Client: The target is a putative transcriptional regulator from Thiovulum sp. ES, possibly just one domain of it.

Target sequence: MEQKEAKNEENLVKKTCRELGITQKELAEYFGVTPKAVSNWATQKHKLPTNFYFLIDLIKTQRKYNSLMNAINNH

Starting nanobody, numbered sequentially: QVQLVESGGGLVQPGRSLRLSCAASGYFGPILSWAWYRQAPGKQRELVASIYIGGSTNYADSVKGRFTISRDNGKNTVYLQMNSLKPEDTAVYYCNVDRTNYWGQGTQVTVSS

In silico complex, binder last:
Amino acid sequence: MEQKEAKNEENLVKKTCRELGITQKELAEYFGVTPKAVSNWATQKHKLPTNFYFLIDLIKTQRKYNSLMNAINNH
Amino acid sequence: QVQLVESGGGLVQPGRSLRLSCAASGYFGPILSWAWYRQAPGKQRELVASIYIGGSTNYADSVKGRFTISRDNGKNTVYLQMNSLKPEDTAVYYCNVDRTNYWGQGTQVTVSS
Repeated sequence: MEQKEAKNEENLVKKTCRELGITQKELAEYFGVTPKAVSNWATQKHKLPTNFYFLIDLIKTQRKYNSLMNAINNH
Repeated sequence: QVQLVESGGGLVQPGRSLRLSCAASGYFGPILSWAWYRQAPGKQRELVASIYIGGSTNYADSVKGRFTISRDNGKNTVYLQMNSLKPEDTAVYYCNVDRTNYWGQGTQVTVSS
């Protein structure tokens, strides 16, 4: 029987990358880790880093701010 | 409001070094990534180097081993150490924060015999 736990749920890393519109490679760059480390998070082989949610929130906030400022400055 | 001020350019002989600086002001929140671009006359602006808040760096193949990007988080400043300069490095150099459309005036680097 080959049922895999991962088949039943989208992992948080893949969801995060989709929501941010970035690749796992770019996510790795933000965290200062290898793409392999991010892949291990995506497959749940290793736990997420302690600062995962904090840094994701910073990225989201910064992208929202940049979008707003670009709209203001381009008019 | 947001201002980027590049400095450190100049006229130098091939094989010499320059260190560029860029200070950011008026930017809301922490800077998550910095980049240096350069643009030679008649050419498109090209990425030279980038550094992310987590410490990862990227370099264009043409500058690997010669240029080093670094930053000082306490001063909202990014640096580009440029060693072994070549005439092909002649360009106006611009810094950028978080891949925004904000650009400063740039700093001219001229490498000539």

Consultant: All structures and binding outcomes here are computed predictions, not assay results.

Client: The first step is D98S+Y102G, in the binder's CDR3. How does predicted affinity change?

Consultant: The starting design, our baseline, has no reliable pose, so the old contacts are unknown. Predicted affinity falls, and the variant is equally hard to place.

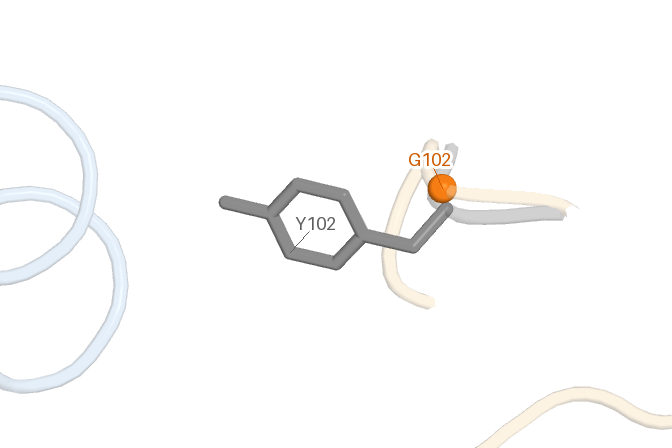
Y102G, with no target residue nearby; close-ups show old side chains gray, new ones orange and target residues blue. In every panel, a dashed line is a polar contact in that particular model; some don't hold up in repeat predictions, and the text doesn't count them.

Client: Rank I53V, in CDR2, against the baseline.

Consultant: They look equivalent in predicted binding. Valine removes just one carbon, and the pose stays uncertain.

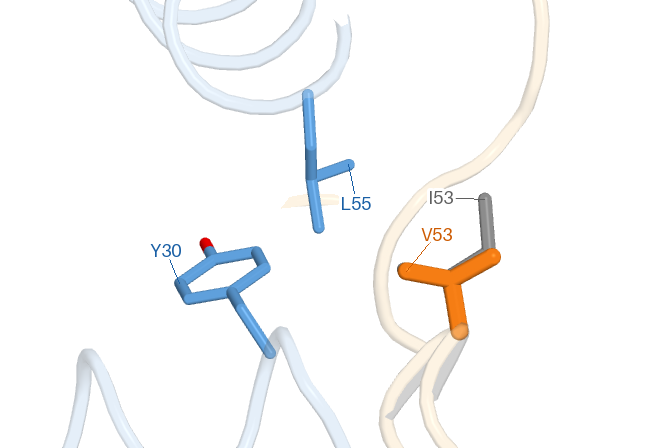
I53V with target Tyr30 and Leu55.

Client: What does I53V+D98T+Y102Q do to the bound state?

Consultant: It is predicted to be destabilised, with no clear pose. Since I53V alone is neutral, the CDR3 mutations are the likelier cause.

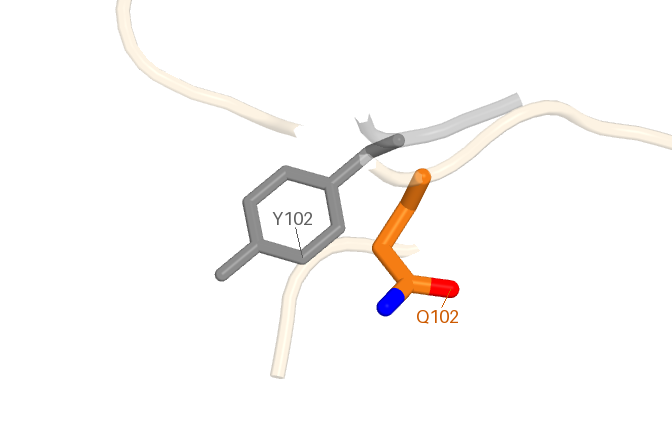
Y102Q, with no target residue close enough to draw.

Client: Is P30L+L32F+D98N, spanning CDR1 and CDR3, expected to enhance or reduce affinity?

Consultant: It is expected to reduce it. There are no trustworthy contacts to explain why.

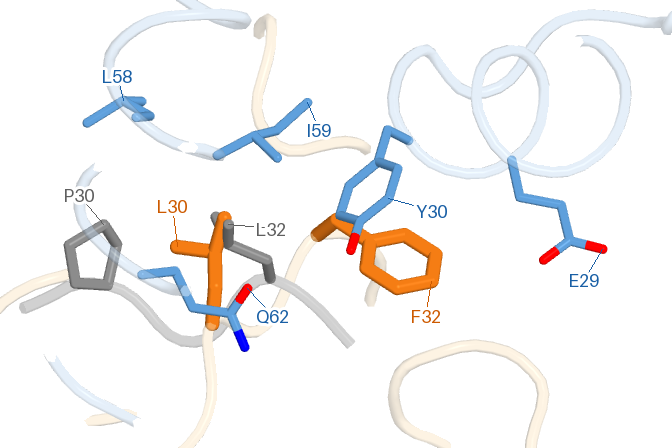
P30L and L32F with target Glu29, Tyr30, Leu58, Ile59 and Gln62.

Client: Is T100M, in CDR3, likely to hurt the interaction?

Consultant: No, predicted binding stays about the same. The longer, more hydrophobic side chain doesn't settle the pose.

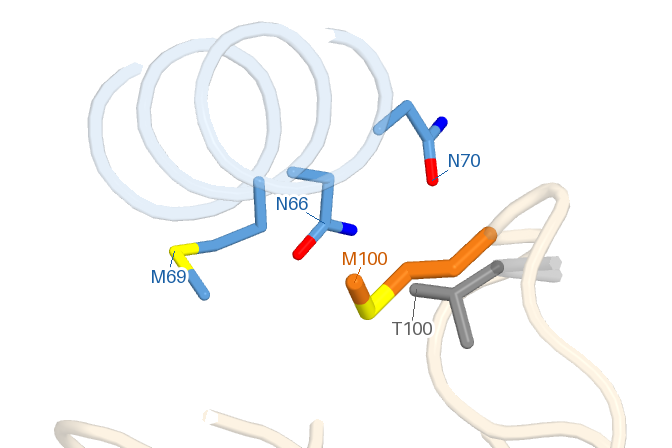
T100M with target Asn66, Met69 and Asn70.

Client: Does G26F, in CDR1, undermine the baseline?

Consultant: No, predicted binding improves, and a credible pose emerges. Phe26 only grazes target Tyr65, so replacing a flexible glycine may help mainly by shaping the loop. This becomes the baseline.

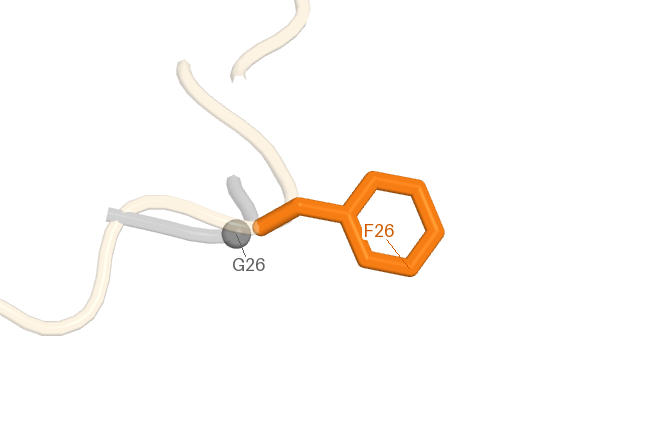
G26F, with no target residue close enough to draw.

Client: Next is F26Y+L32V+N101S. Binder Phe26 grazes target Tyr65, Leu32 nestles against target Tyr30, Leu58, Ile59 and Gln62, and Asn101 brushes target Asn70 and Asn73. What happens to affinity?

Consultant: Predicted affinity falls sharply, and the pose becomes unreliable. Valine may be too short for that largely hydrophobic patch, though no mutation is isolated.

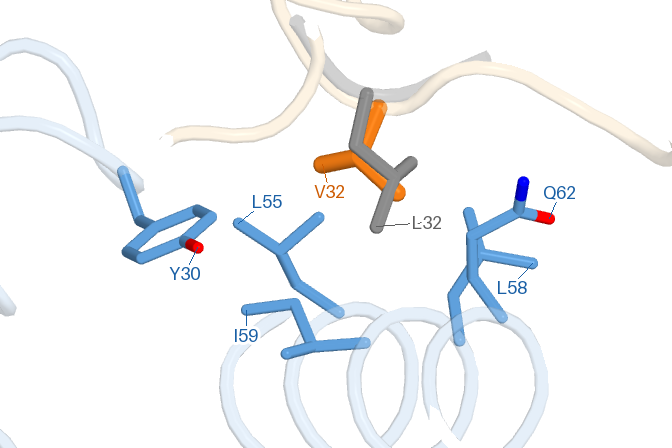
L32V with target Tyr30, Leu55, Leu58, Ile59 and Gln62.

Client: In CDR2, Tyr52 hydrogen-bonds to target Glu29 and lies against it and Tyr30. Which binds more strongly, Y52D or the baseline?

Consultant: The baseline is predicted to, by far. The variant has no dependable pose, probably because aspartate gives up the ring's packing and puts negative charge beside a glutamate.

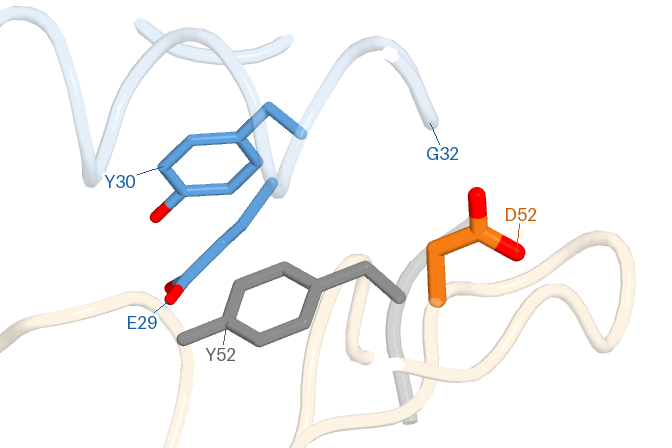
Y52D with target Glu29, Tyr30 and Gly32.

Client: Besides Tyr52, Y52L+G54M+Y102H replaces Gly54, whose backbone bonds to target Tyr30's backbone, and Tyr102, which bonds to target Met69's backbone and touches Met69 and Asn73. How does the bound state fare?

Consultant: It is predicted to be destabilised, with no firm pose. Leucine cannot supply Tyr52's hydrogen bond, which may be part of the cost.

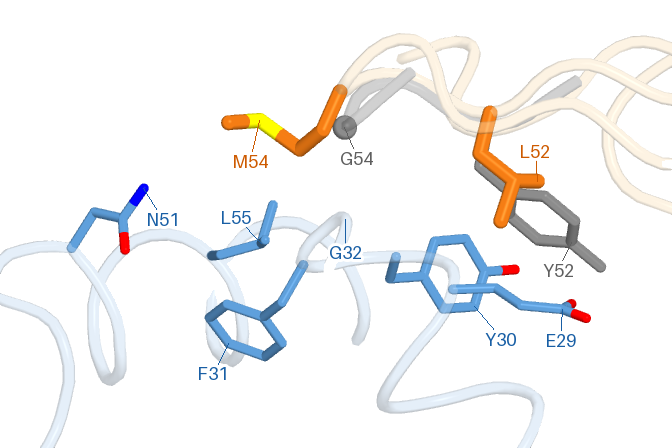
Y52L and G54M with target residues including Glu29, Tyr30, Phe31 and Leu55.

Client: Binder Ser56 rests on target Glu29, while Asp98 touches target Gln62 and hydrogen-bonds through its backbone to Asn66. Is S56T+D98Y enhancing or reducing?

Consultant: It is expected to be reducing, and the pose turns uncertain. Either larger side chain might crowd its site.

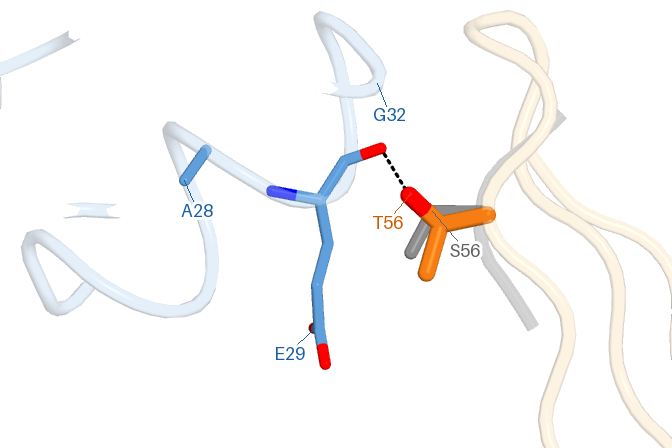
S56T with target Ala28, Glu29 and Gly32.

Client: F26L+Y52D replaces the binder rings beside target Tyr65 and Glu29. Is it likely to hurt?

Consultant: Yes, predicted binding suffers badly, and no clear pose remains. Y52D does that alone, so we learn little about Leu26.

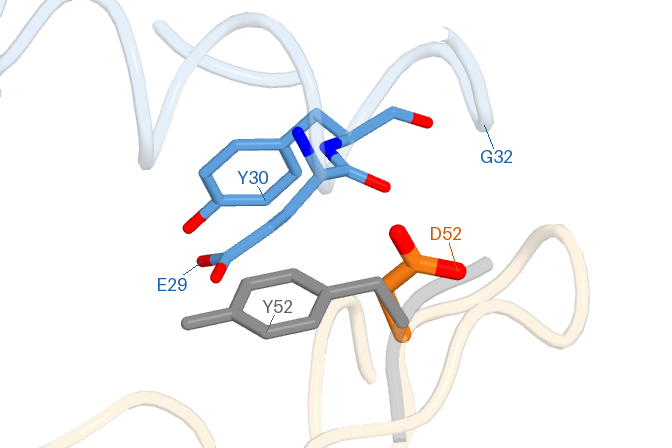
Y52D, laid onto the baseline pose, with target Glu29, Tyr30 and Gly32.

Client: G54I+D98N+Y102S changes residues that hydrogen-bond to target Tyr30, Asn66 and Met69, respectively. Does it undermine the baseline?

Consultant: No, it keeps pace in the predictions, so the baseline stays. Ile54 meets target Phe31 and Leu55, Asn98 still touches Gln62, and Ser102 has no lasting contact. All three hydrogen bonds go, as do binder Tyr27's bond to target Gln62 and the contacts of binder Ser56 and Asn58 with Glu29. New hydrophobic packing may offset those losses.

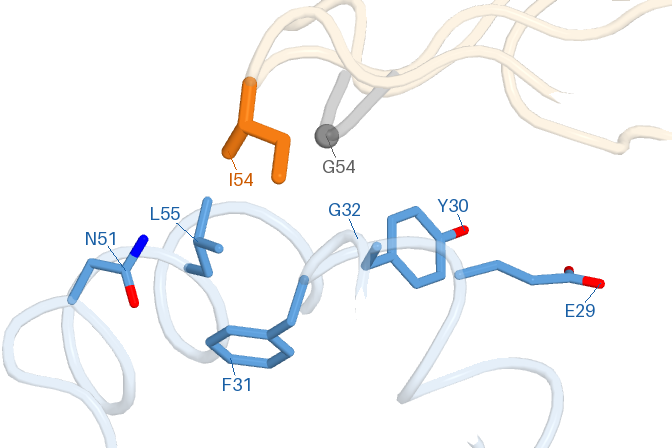
G54I with target residues including Tyr30, Phe31 and Leu55.

Client: Binder Phe28's backbone bonds to target Tyr65, Gly29 skims that ring, and Thr100 skims target Asn66. How does F28P+G29L+T100M change affinity?

Consultant: Predicted affinity rises, giving a new baseline. Pro28 sits against target Tyr65, Leu29 covers Thr61, Gln62 and Tyr65, and Met100 spans Tyr65, Asn66 and Met69. Binder Ser56 gains a bond to target Glu29's backbone, while binder Pro30 leaves Thr61 and Gln62. Surrounding Tyr65 with nonpolar groups plausibly helps, but the credit can't be divided, and T100M alone was neutral earlier.

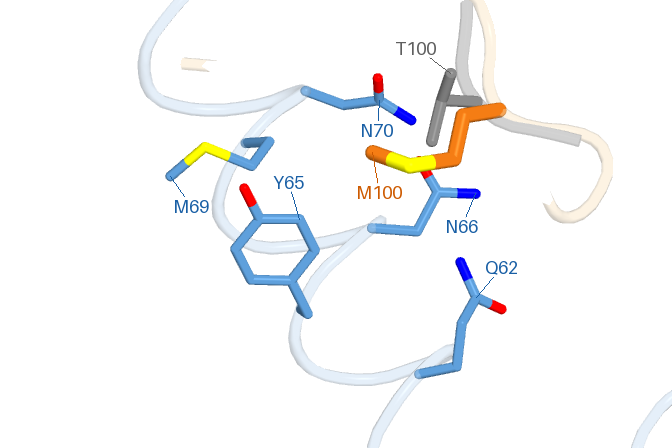
T100M with target Gln62, Tyr65, Asn66, Met69 and Asn70.

Client: P28V+S56K alters those contacts with target Tyr65 and Glu29. How does it rank?

Consultant: The baseline is predicted to bind far more strongly. Val28 loses steady contact, and Lys56 touches Glu29 without the backbone bond or a salt bridge. Proline's rigidity, serine's small hydroxyl, or both may matter.

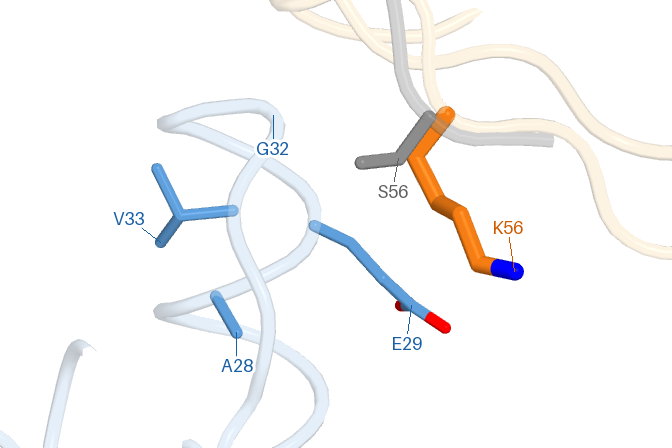
S56K with target Ala28, Glu29, Gly32 and Val33.

Client: In CDR1, Ser33 has no lasting contact, and in CDR2, Ile53 just reaches target Tyr30 and Leu55. What does S33R+I53V do to the bound state?

Consultant: It is predicted to be stabilised, and both mutations join the baseline. Val53 settles against target Leu55, and Arg33 lightly touches target Glu26. Charge attraction may contribute, though I53V's earlier neutrality, on a different baseline, doesn't establish that arginine is responsible.

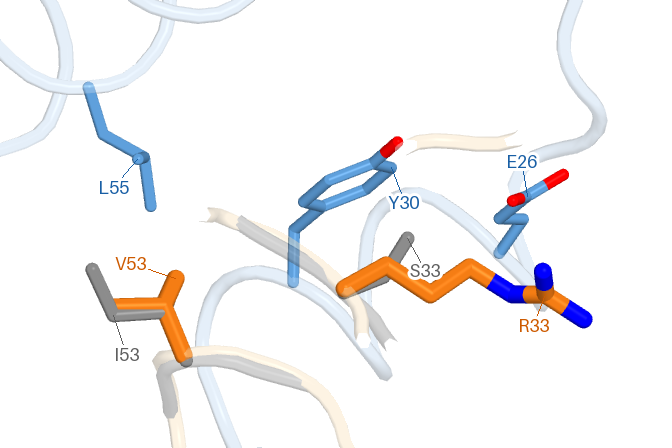
S33R and I53V with target Glu26, Tyr30 and Leu55.

Client: Binder Leu29 covers target Thr61, Gln62 and Tyr65. Is L29I enhancing or reducing?

Consultant: It is expected to be neither, so leucine stays. Ile29 keeps Gln62 and Tyr65 but not Thr61. Binder Val53 loses target Leu55, and Asp98 loses a backbone bond to Gln62. Similar hydrophobic bulk apparently suffices.

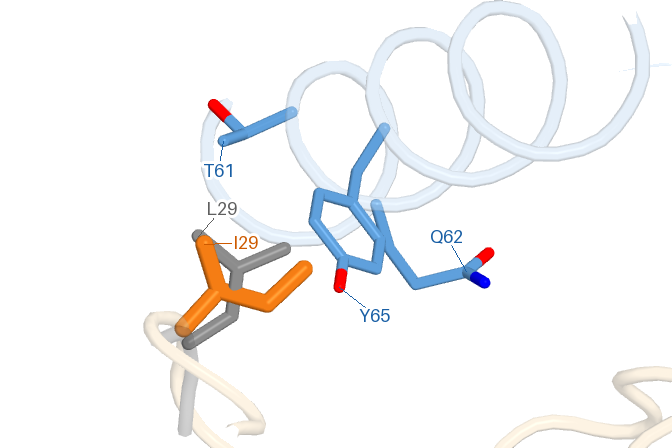
L29I with target Thr61, Gln62 and Tyr65.

Client: Binder Phe26 now has no steady contact, while CDR3's Arg99 forms a salt bridge with target Glu26. Is F26W+R99G likely to hurt?

Consultant: Yes, it is predicted to hurt greatly. Trp26 grazes target Tyr65, and Gly99's backbone bonds to Asn70. Binder Tyr27 and Asp98 gain bonds to target Asn66, and Leu32 touches Gln62, but Asp98's bond to Gln62 goes. Target Glu26 loses both the salt bridge and binder Tyr52, probably outweighing the gains.

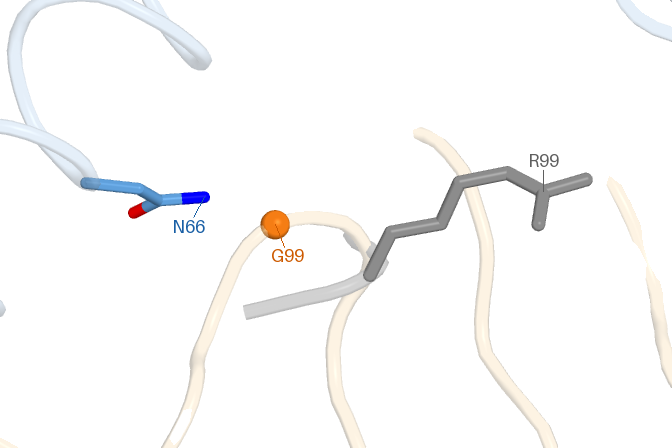
R99G with target Asn66, the old binder laid onto the new pose.

Client: Binder Tyr27 leans on target Tyr65, Gly54 bonds to Tyr30's backbone, and Asn58 bonds to Glu29. Does Y27I+G54D+N58P undermine the baseline?

Consultant: Yes, predicted binding drops steeply, leaving no reliable pose. Proline cannot donate asparagine's hydrogen bond, and Asp54 brings negative charge near target Glu29, but any of the three could be responsible.

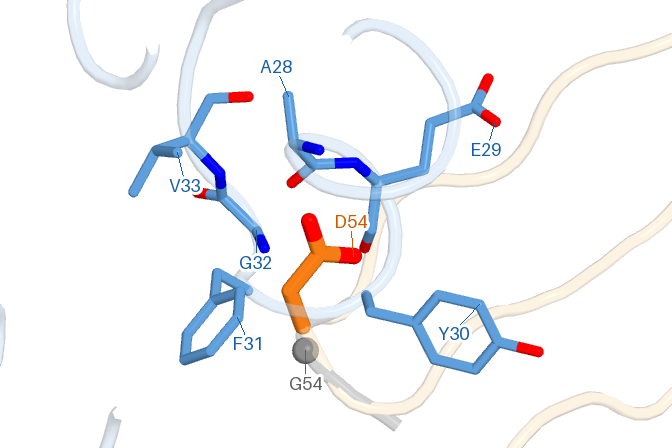
G54D, laid onto the baseline pose, with target Ala28 through Val33.

Client: G54P+R99Y changes the residues holding target Tyr30's backbone and Glu26. What happens to affinity?

Consultant: Predicted affinity falls sharply. Pro54 touches target Tyr30, Phe31 and Gly32 without the backbone bond. Tyr99 touches Tyr30 and bonds through its backbone to Asn66, but the salt bridge is gone. Binder Tyr52 again loses target Glu26, and Val53 loses Leu55. Both variants lacking Arg99 fare badly, suggesting its charge matters, though each carries another mutation.

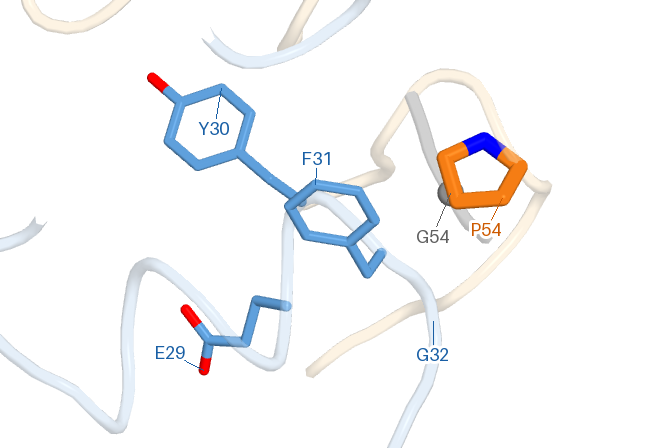
G54P with target Glu29, Tyr30, Phe31 and Gly32.

Client: Which design is best overall?

Consultant: The one carrying G26F+F28P+G29L+S33R+I53V+T100M, which has a confidently modelled interface and is predicted to bind far better than the start.

Final sequence: QVQLVESGGGLVQPGRSLRLSCAASFYPLPILRWAWYRQAPGKQRELVASIYVGGSTNYADSVKGRFTISRDNGKNTVYLQMNSLKPEDTAVYYCNVDRMNYWGQGTQVTVSS

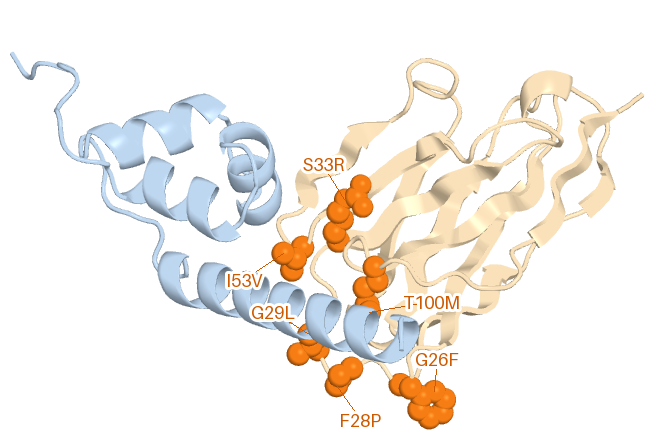
The final complex, target pale blue and binder pale orange, with changed side chains as orange spheres.

Client: What does this target want from a binder?

Consultant: The predictions favor hydrophobic cover around target Tyr65, from binder Tyr27, Pro28, Met100 and leucine or isoleucine at 29. Binder Leu32 and Val53 cover the patch formed by target Tyr30, Leu55, Leu58 and Ile59. Phenylalanine at binder position 26 seems to help indirectly.

At target Glu26 and Glu29, they favor positive charge and hydrogen-bond donors: binder Arg99, Tyr52, Ser56 and Asn58, with Arg33 nearby. Binder Gly54 and Asp98 add backbone bonds to target Tyr30 and Gln62, though one variant replaces both and holds level.

They most clearly disfavor aspartate at binder position 52. With less certainty, because the mutations come in combinations, they also argue against removing Arg99, shortening Leu32, pairing Val28 with Lys56, and putting proline or aspartate at 54.